Nanobody design against a Pedobacter MarR family regulator

The target was a winged helix-turn-helix transcriptional regulator of the MarR family, from Pedobacter. The site addressed by the nanobody (VHH) binder comprised several helical segments and adjoining loops.

Target sequence: MKIAIQDISKLRAYIFKITRLIKKQDQGLLFSATEMNIIGHLDRNPQSLPSDLAALEQVSAQAISQCLNNLEQQEFILRTTDSKDKRKSLISLSKNGQLKLSQLKHTRDMWLQKIIDERLDEKEIELLNKIIPVFEKLTNL

Starting binder sequence: QVQLVESGGGLVQPGRSLRLSCAASGYTISRIWLAWYRQAPGKQRELVASISVEGVTVYADSVKGRFTISRDNGKNTVYLQMNSLKPEDTAVYYCNVFLTKYWGQGTQVTVSS

This is the structural model for those sequences.
Amino acid sequence: MKIAIQDISKLRAYIFKITRLIKKQDQGLLFSATEMNIIGHLDRNPQSLPSDLAALEQVSAQAISQCLNNLEQQEFILRTTDSKDKRKSLISLSKNGQLKLSQLKHTRDMWLQKIIDERLDEKEIELLNKIIPVFEKLTNL
Amino acid sequence: QVQLVESGGGLVQPGRSLRLSCAASGYTISRIWLAWYRQAPGKQRELVASISVEGVTVYADSVKGRFTISRDNGKNTVYLQMNSLKPEDTAVYYCNVFLTKYWGQGTQVTVSS
Repeated sequence: MKIAIQDISKLRAYIFKITRLIKKQDQGLLFSATEMNIIGHLDRNPQSLPSDLAALEQVSAQAISQCLNNLEQQEFILRTTDSKDKRKSLISLSKNGQLKLSQLKHTRDMWLQKIIDERLDEKEIELLNKIIPVFEKLTNL
Repeated sequence: QVQLVESGGGLVQPGRSLRLSCAASGYTISRIWLAWYRQAPGKQRELVASISVEGVTVYADSVKGRFTISRDNGKNTVYLQMNSLKPEDTAVYYCNVFLTKYWGQGTQVTVSS
């Protein structure tokens, strides 16, 4: 059994739209999209080089340096010296940054819970619960 | 520059209520996230409540059901309604632009017999 190409196109479009709606919940935060992406990356990768972050965001070293300076000024990140190479600066979330990020994630989850409860019936919620492991398979590459 | 000024603290008996206010200038509060934090003597600041631009509220477990965060965009002011106050709620309460270093000066709340 195969999904028709028209339904594949709809699936792609709705995934992008849902992603955009979730990201819209960051509206009113005083950080750029690049800064928010850096924070998310550091959550998954506890210690990162500035050069790796610049490559990931496809921006110059100067642009990443400006983002990191702002995040450090806002007490979101720490810079530490790599014990094996004193010329390398490692970037991580501070304890305060970890707490702030968990508060943000909780707020996003509460918004998503609200939309699900407002728009979906019980059968649709059951389908949504069943799709979670499907998305795990799709994203585990 | 953002300025946040808290008011409404005081000394109250357990079980009573207080309403804290945080007046903001330099930003329009309808377009930013705001939070209340508190700090008891010798302890770290902890999140009490936050409110997003879209009105999503988050509460610490210790205050859930007793405290309510709200805002009045016309007065550019955020509130914390604190009901059923306990001695454990004794702290300096701070208003904060969520996730930033922009803090108010704080207002003392003391709950004691």

Nothing was measured in a laboratory: the structures and the verdict on each trial were computed predictions. Residues are numbered sequentially along each chain, not by an antibody scheme.

At the start, the binder's CDR3 placed Leu99 among target Leu29, Phe76, Lys100 and Leu104, while Trp33 in CDR1 lay against the target's Gln27 to Leu29 stretch. CDR2 and nearby framework residues faced the target helix carrying Gln103 to Trp111. Each trial was made from, and compared with, the best design so far, called the parent sequence.

1. Thr100Asn scored below the parent sequence and was dropped. Binder Thr100, in CDR3, had rested against target Leu30. Asparagine is more polar and lacks threonine's methyl group, which may have mattered in this background, but the variant could not be placed reliably enough to show what it touched.

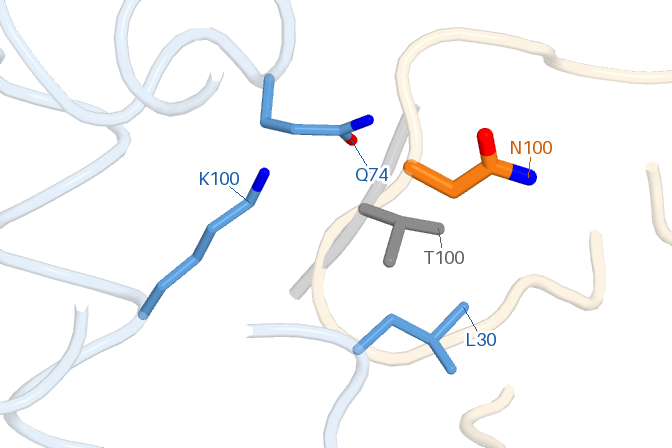
Thr100Asn overlaid on the parent pose near target Leu30, Gln74 and Lys100, with the old side chain gray, the new one orange and target residues blue. Only one of the repeated predictions is pictured each time, with dashes for its possible hydrogen bonds; some don't hold up in repeat predictions, and the text doesn't count them.

2. Ile32Leu ranked about level with the parent sequence, which was retained. In CDR1, isoleucine had only grazed target Gly28 and Leu30, whereas leucine settled against Leu30. However, neighboring binder Trp33 lost its hydrogen bond to the backbone of target Gln27, and the two effects may have canceled.

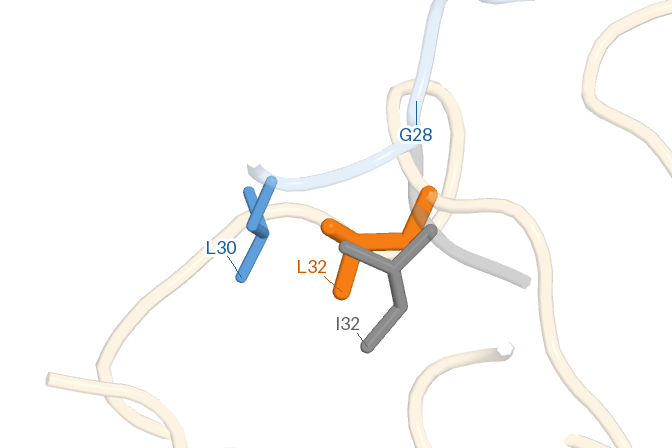
Ile32Leu beside target Gly28 and Leu30.

3. Phe98Tyr + Tyr102Gln underperformed in silico and was not kept. In CDR3, Phe98 had leaned on target Gln103, and Tyr102 had brushed target Leu30 and Gln74. One replacement added a hydroxyl to a packing ring and the other removed an aromatic ring. With no dependable model of the new complex, neither could be singled out.

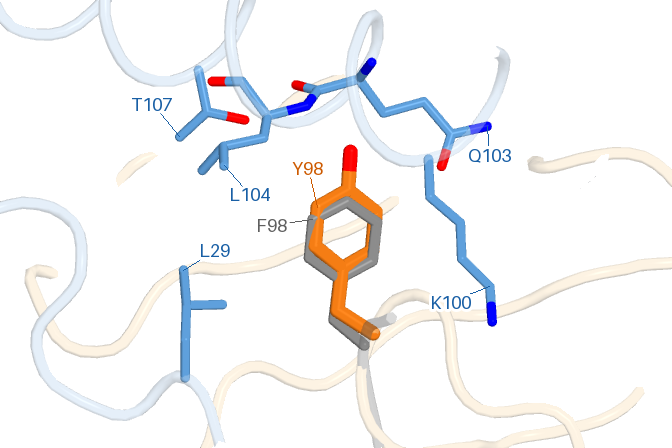
Phe98Tyr overlaid on the parent pose among target Leu29, Gln103, Leu104 and Thr107.

4. Trp33Asn + Ser52Tyr + Val97Met + Leu99Glu was a predicted loss, and the parent sequence stood. Binder Trp33 and Leu99 had both contacted target Leu29 and Leu104, binder Val97 had met target Leu30, and binder Ser52 had just reached target Thr107. The variant's placement was uncertain. A carboxylate in the largely nonpolar surroundings of binder position 99 was a plausible liability, although any of the four replacements could have contributed.

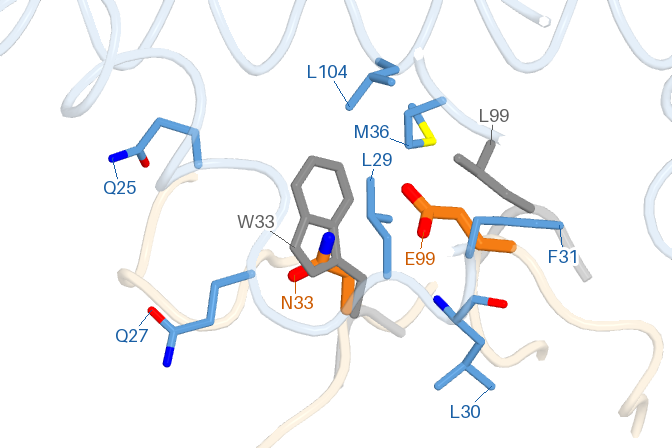
Trp33Asn and Leu99Glu overlaid on the parent pose near target Gln27, Leu29, Leu30 and Leu104.

5. Trp33Thr was predicted to bind more tightly and became the parent sequence. The tryptophan had covered target Gly28, Leu29, Leu104 and Thr107 and hydrogen-bonded to the backbone of target Gln27. Threonine gave up those contacts, and its main chain instead formed a hydrogen bond with that of target Gly28. The bulky indole may have kept the two backbones from pairing, so broader contact had not necessarily meant a better fit.

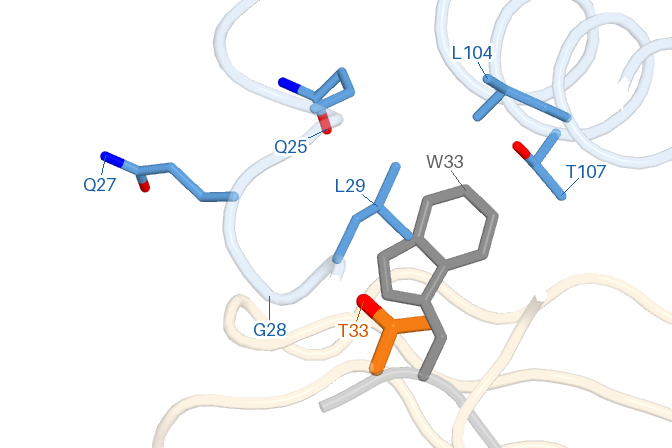
Trp33Thr with target Gln27, Gly28, Leu29, Leu104 and Thr107.

6. Glu54Leu + Leu99Phe ranked far lower and was discarded. Binder Glu54, in CDR2, had made only marginal contact with target Lys24 and Gln27. Binder Leu99 had nestled among target Leu29, Phe76, Lys100 and Leu104, with its backbone hydrogen-bonded to that lysine. No reliable arrangement emerged for the variant. A rigid phenyl ring may have been too large for this pocket despite being hydrophobic, but that replacement was not tested alone.

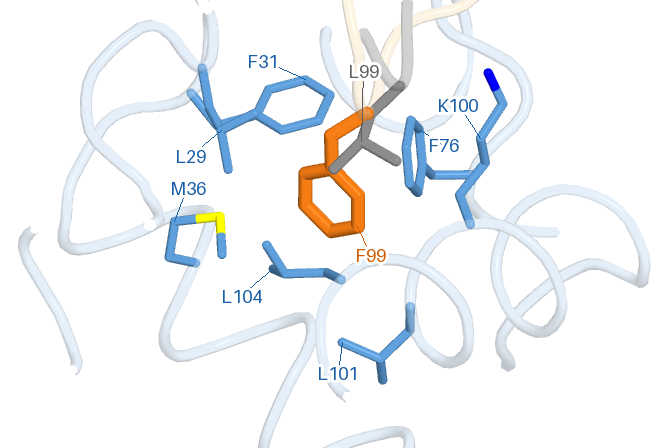
Leu99Phe among target Leu29, Phe31, Phe76, Lys100 and Leu104.

7. Arg31Lys + Ile32Tyr + Ser50Asp + Leu99Thr brought a large predicted loss and was not carried forward. Binder Arg31 and Ser50 had lightly touched target Gly28 and Thr107, respectively, and binder Ile32 had lain against target Leu30. The new contacts could not be established. Threonine may have underfilled the pocket that leucine occupied, though the added charge at binder position 50 or bulk at 32 could also have been responsible.

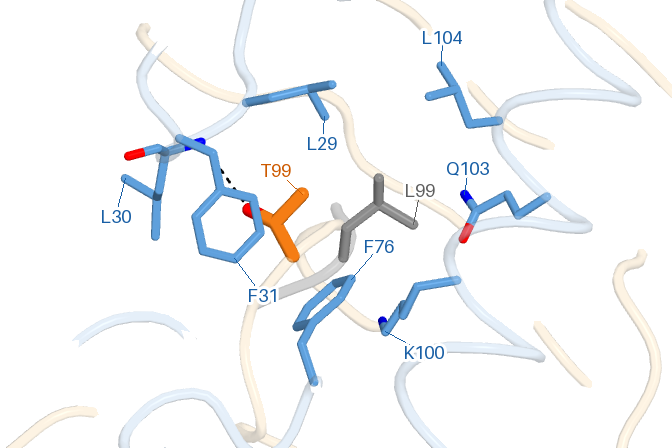
Leu99Thr among target Leu29, Phe76, Lys100 and Leu104.

8. Thr100Arg scored far below the parent sequence and was set aside. The threonine had contacted target Leu30 and Phe31, and the variant had no well-defined position on the target. A long, charged side chain may have been hard to accommodate beside this nonpolar loop, at least with the rest of the binder as it then stood.

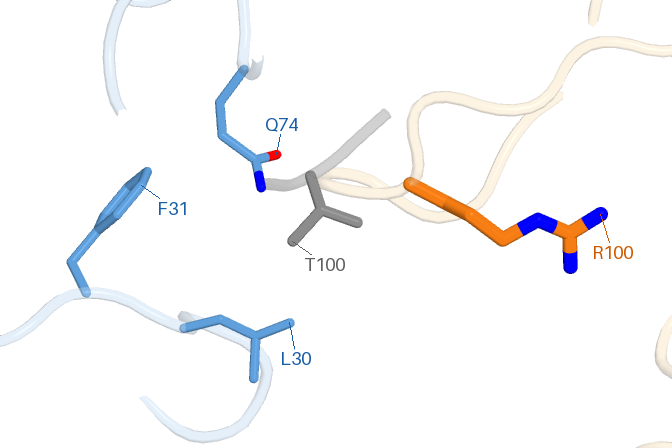
Thr100Arg near target Leu30, Phe31 and Gln74.

9. Lys101Asn outperformed the parent sequence in silico and was adopted. The CDR3 lysine had engaged target Gln74 only through its own backbone. Asparagine kept that hydrogen bond, added others to the backbone of target Gln73 and to target Lys100, and fitted against target Gln74 and Glu75. A short amide that both donates and accepts hydrogen bonds probably suited this polar patch, and removing a positive charge near the target lysine may also have helped.

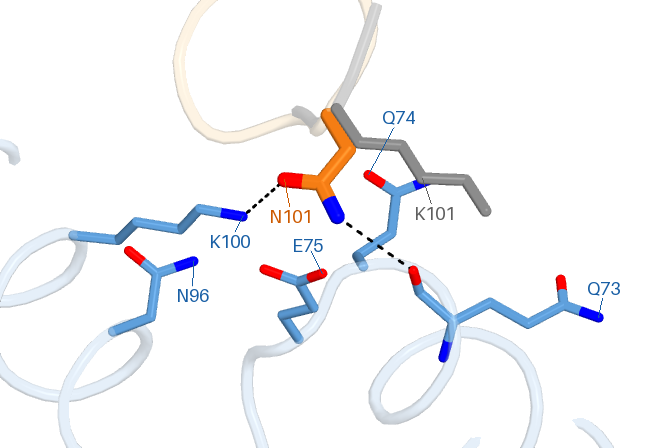
Lys101Asn with target Gln73, Gln74, Glu75 and Lys100.

10. Tyr27Met + Phe98His was predicted to bind much more weakly and was rejected. Binder Tyr27 had rested on target Leu30, while binder Phe98 by then spanned target Gln103, Leu104 and Thr107. The smaller, more polar histidine may have covered that helix face poorly. The modeled complex was too uncertain to separate this from the loss of the CDR1 ring.

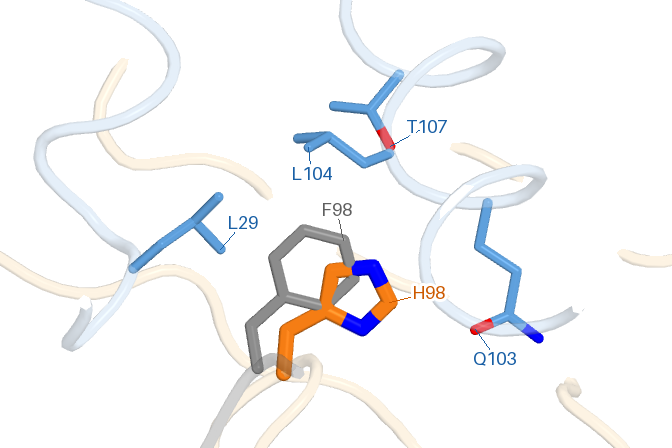
Phe98His with target Leu29, Gln103, Leu104 and Thr107.

11. Arg31Lys + Ser52Thr ranked higher, and both entered the parent sequence. Like the arginine before it, binder Lys31 only skimmed target Gly28. Binder Thr52 made faint contact with target Gln25 and Thr107, where serine had made no consistent contact. The clearer difference lay nearby, where binder Glu54 gained a salt bridge to target Lys24. A subtle repositioning of CDR2 might explain the gain, but neither replacement could be credited individually.

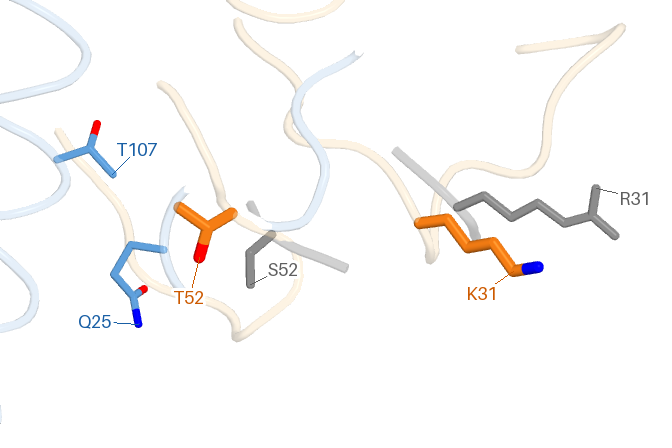
Arg31Lys and Ser52Thr with target Gln25 and Thr107.

12. Ile29Val + Glu54Phe left the ranking essentially unchanged, so the parent sequence stayed. Binder position 29 had no persistent target contact with either side chain. At binder position 54, the salt bridge to target Lys24 and a hydrogen bond to target Gln25 gave way to ring packing against target Lys24 and Gln27. Binder Tyr102 also gained a hydrogen bond to target Gln74. The new contacts seemed roughly to compensate for the old.

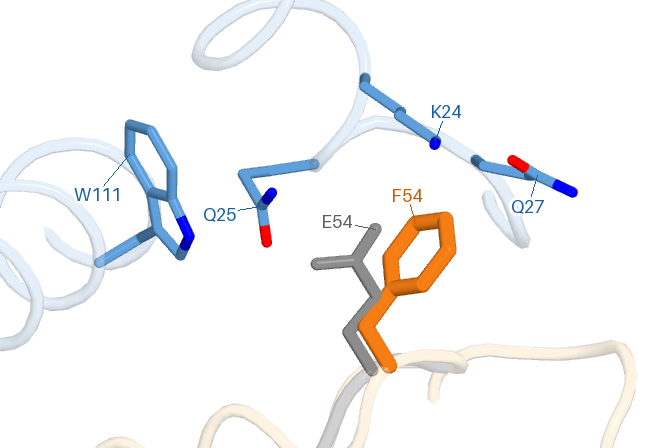
Glu54Phe beside target Lys24, Gln25, Gln27 and Trp111.

13. Ser50Gly underperformed by a wide margin in silico and was dropped. The serine had scarcely reached target Thr107, and the variant could not be positioned with confidence, so contacts did not explain the loss. Glycine's flexibility may have loosened the strand supporting CDR2.

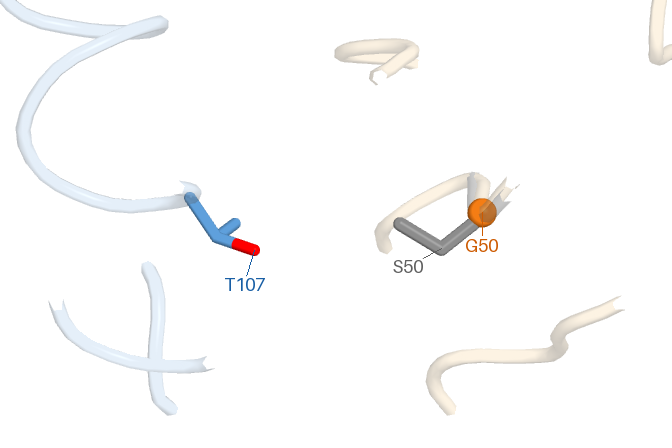
Ser50Gly overlaid on the parent pose near target Thr107.

14. Thr33Asp + Glu54Val + Val56Ile + Asn101Lys scored far below the parent sequence, which remained in place. Binder Thr33 had paired with the backbone of target Gly28, binder Glu54 had bonded to target Lys24 and Gln25, and binder Val56 had touched target Trp111. Binder Asn101 had hydrogen-bonded to target Gln73 and Gln74. No trustworthy pose was obtained. Undoing trial 9 probably contributed, and an aspartate near the target loop's carbonyls may have added to the cost.

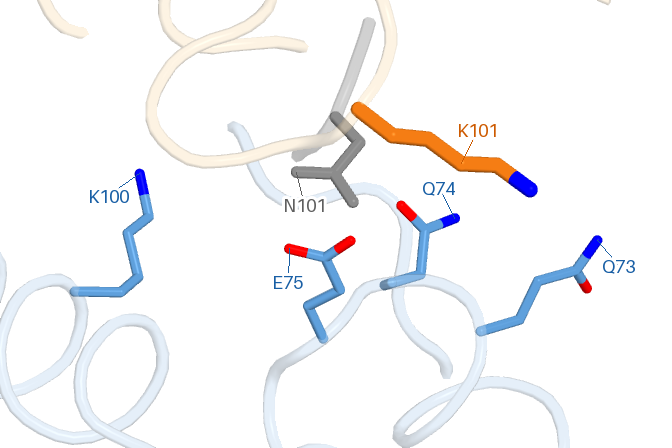
Asn101Lys with target Gln73, Gln74, Glu75 and Lys100.

15. Ile32Leu + Thr33Phe + Glu54Phe + Thr100Arg gave a predicted gain, and all four were kept. Binder Phe33 preserved the main-chain bond to target Gly28 while packing against target Asp26, Gly28, Leu29 and Thr107, perhaps combining the advantages of threonine and tryptophan. Binder Phe54 again traded polar bonds for contact with target Lys24 and Gln27, and position 32 remained peripheral. Binder Arg100 touched target Leu30 but, unlike threonine, not Phe31. Elsewhere, binder Val2 took over from Tyr27 and Tyr102 against target Leu30, binder Phe98 reached target Leu29, and binder Asn101 hydrogen-bonded to target Glu75, while binder Tyr37 lost its bond to target Gln103. No single replacement could claim the gain. Thr100Arg alone had been a large predicted loss, so its effect apparently depended on the surrounding sequence.

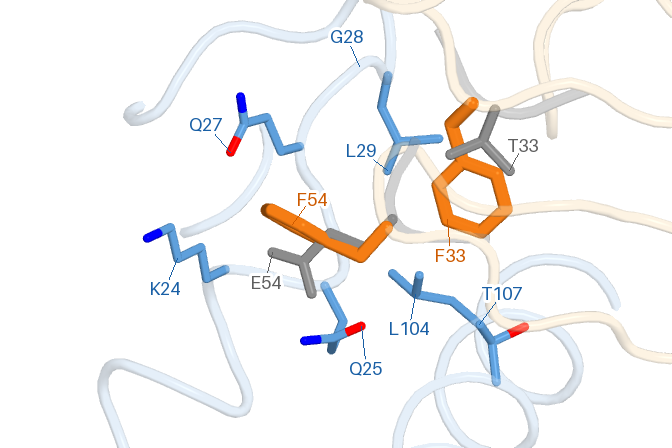
Thr33Phe and Glu54Phe with target Lys24, Gln27, Gly28, Leu29 and Thr107.

The design from trial 15 was the best overall, ranking far higher than the start, with a confidently predicted interface. It differed from the start by Arg31Lys + Ile32Leu + Trp33Phe + Ser52Thr + Glu54Phe + Thr100Arg + Lys101Asn.

Final binder sequence: QVQLVESGGGLVQPGRSLRLSCAASGYTISKLFLAWYRQAPGKQRELVASITVFGVTVYADSVKGRFTISRDNGKNTVYLQMNSLKPEDTAVYYCNVFLRNYWGQGTQVTVSS

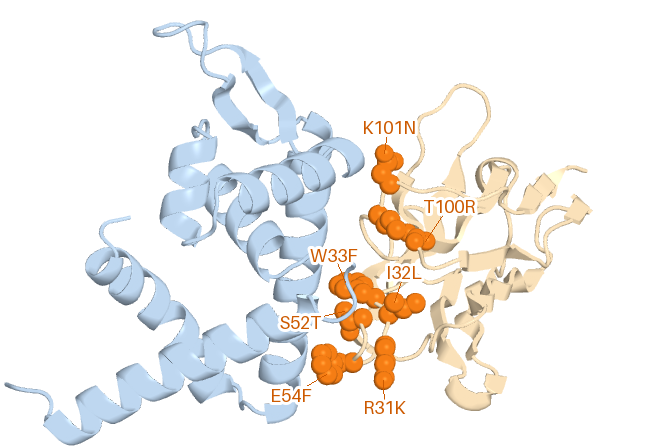
The final complex, with the target pale blue, the binder pale orange and side chains that differ from the start as orange spheres.

In CDR3, the predictions favored leucine at 99 against target Phe76, Lys100 and Leu104, phenylalanine at 98 across target Leu29, Gln103 and Leu104, and a short amide at 101 for target Gln73 to Glu75. In CDR1, they favored a residue at 33 that allowed backbone pairing with target Gly28, as threonine and phenylalanine both did. Binder Val56 and Val58 supplied nonpolar contact along the helix around target Met110, and binder Val2 and Val97 met target Leu30. Binder position 54 accepted either glutamate or phenylalanine beside target Lys24.

The predictions disfavored glycine at binder position 50 and, as lone replacements, asparagine or arginine at 100. Every design that altered binder Phe98 or Leu99 also ranked lower. Those designs all carried other replacements, but together they argued against more polar rings at 98 and against charged, small polar or aromatic side chains at 99.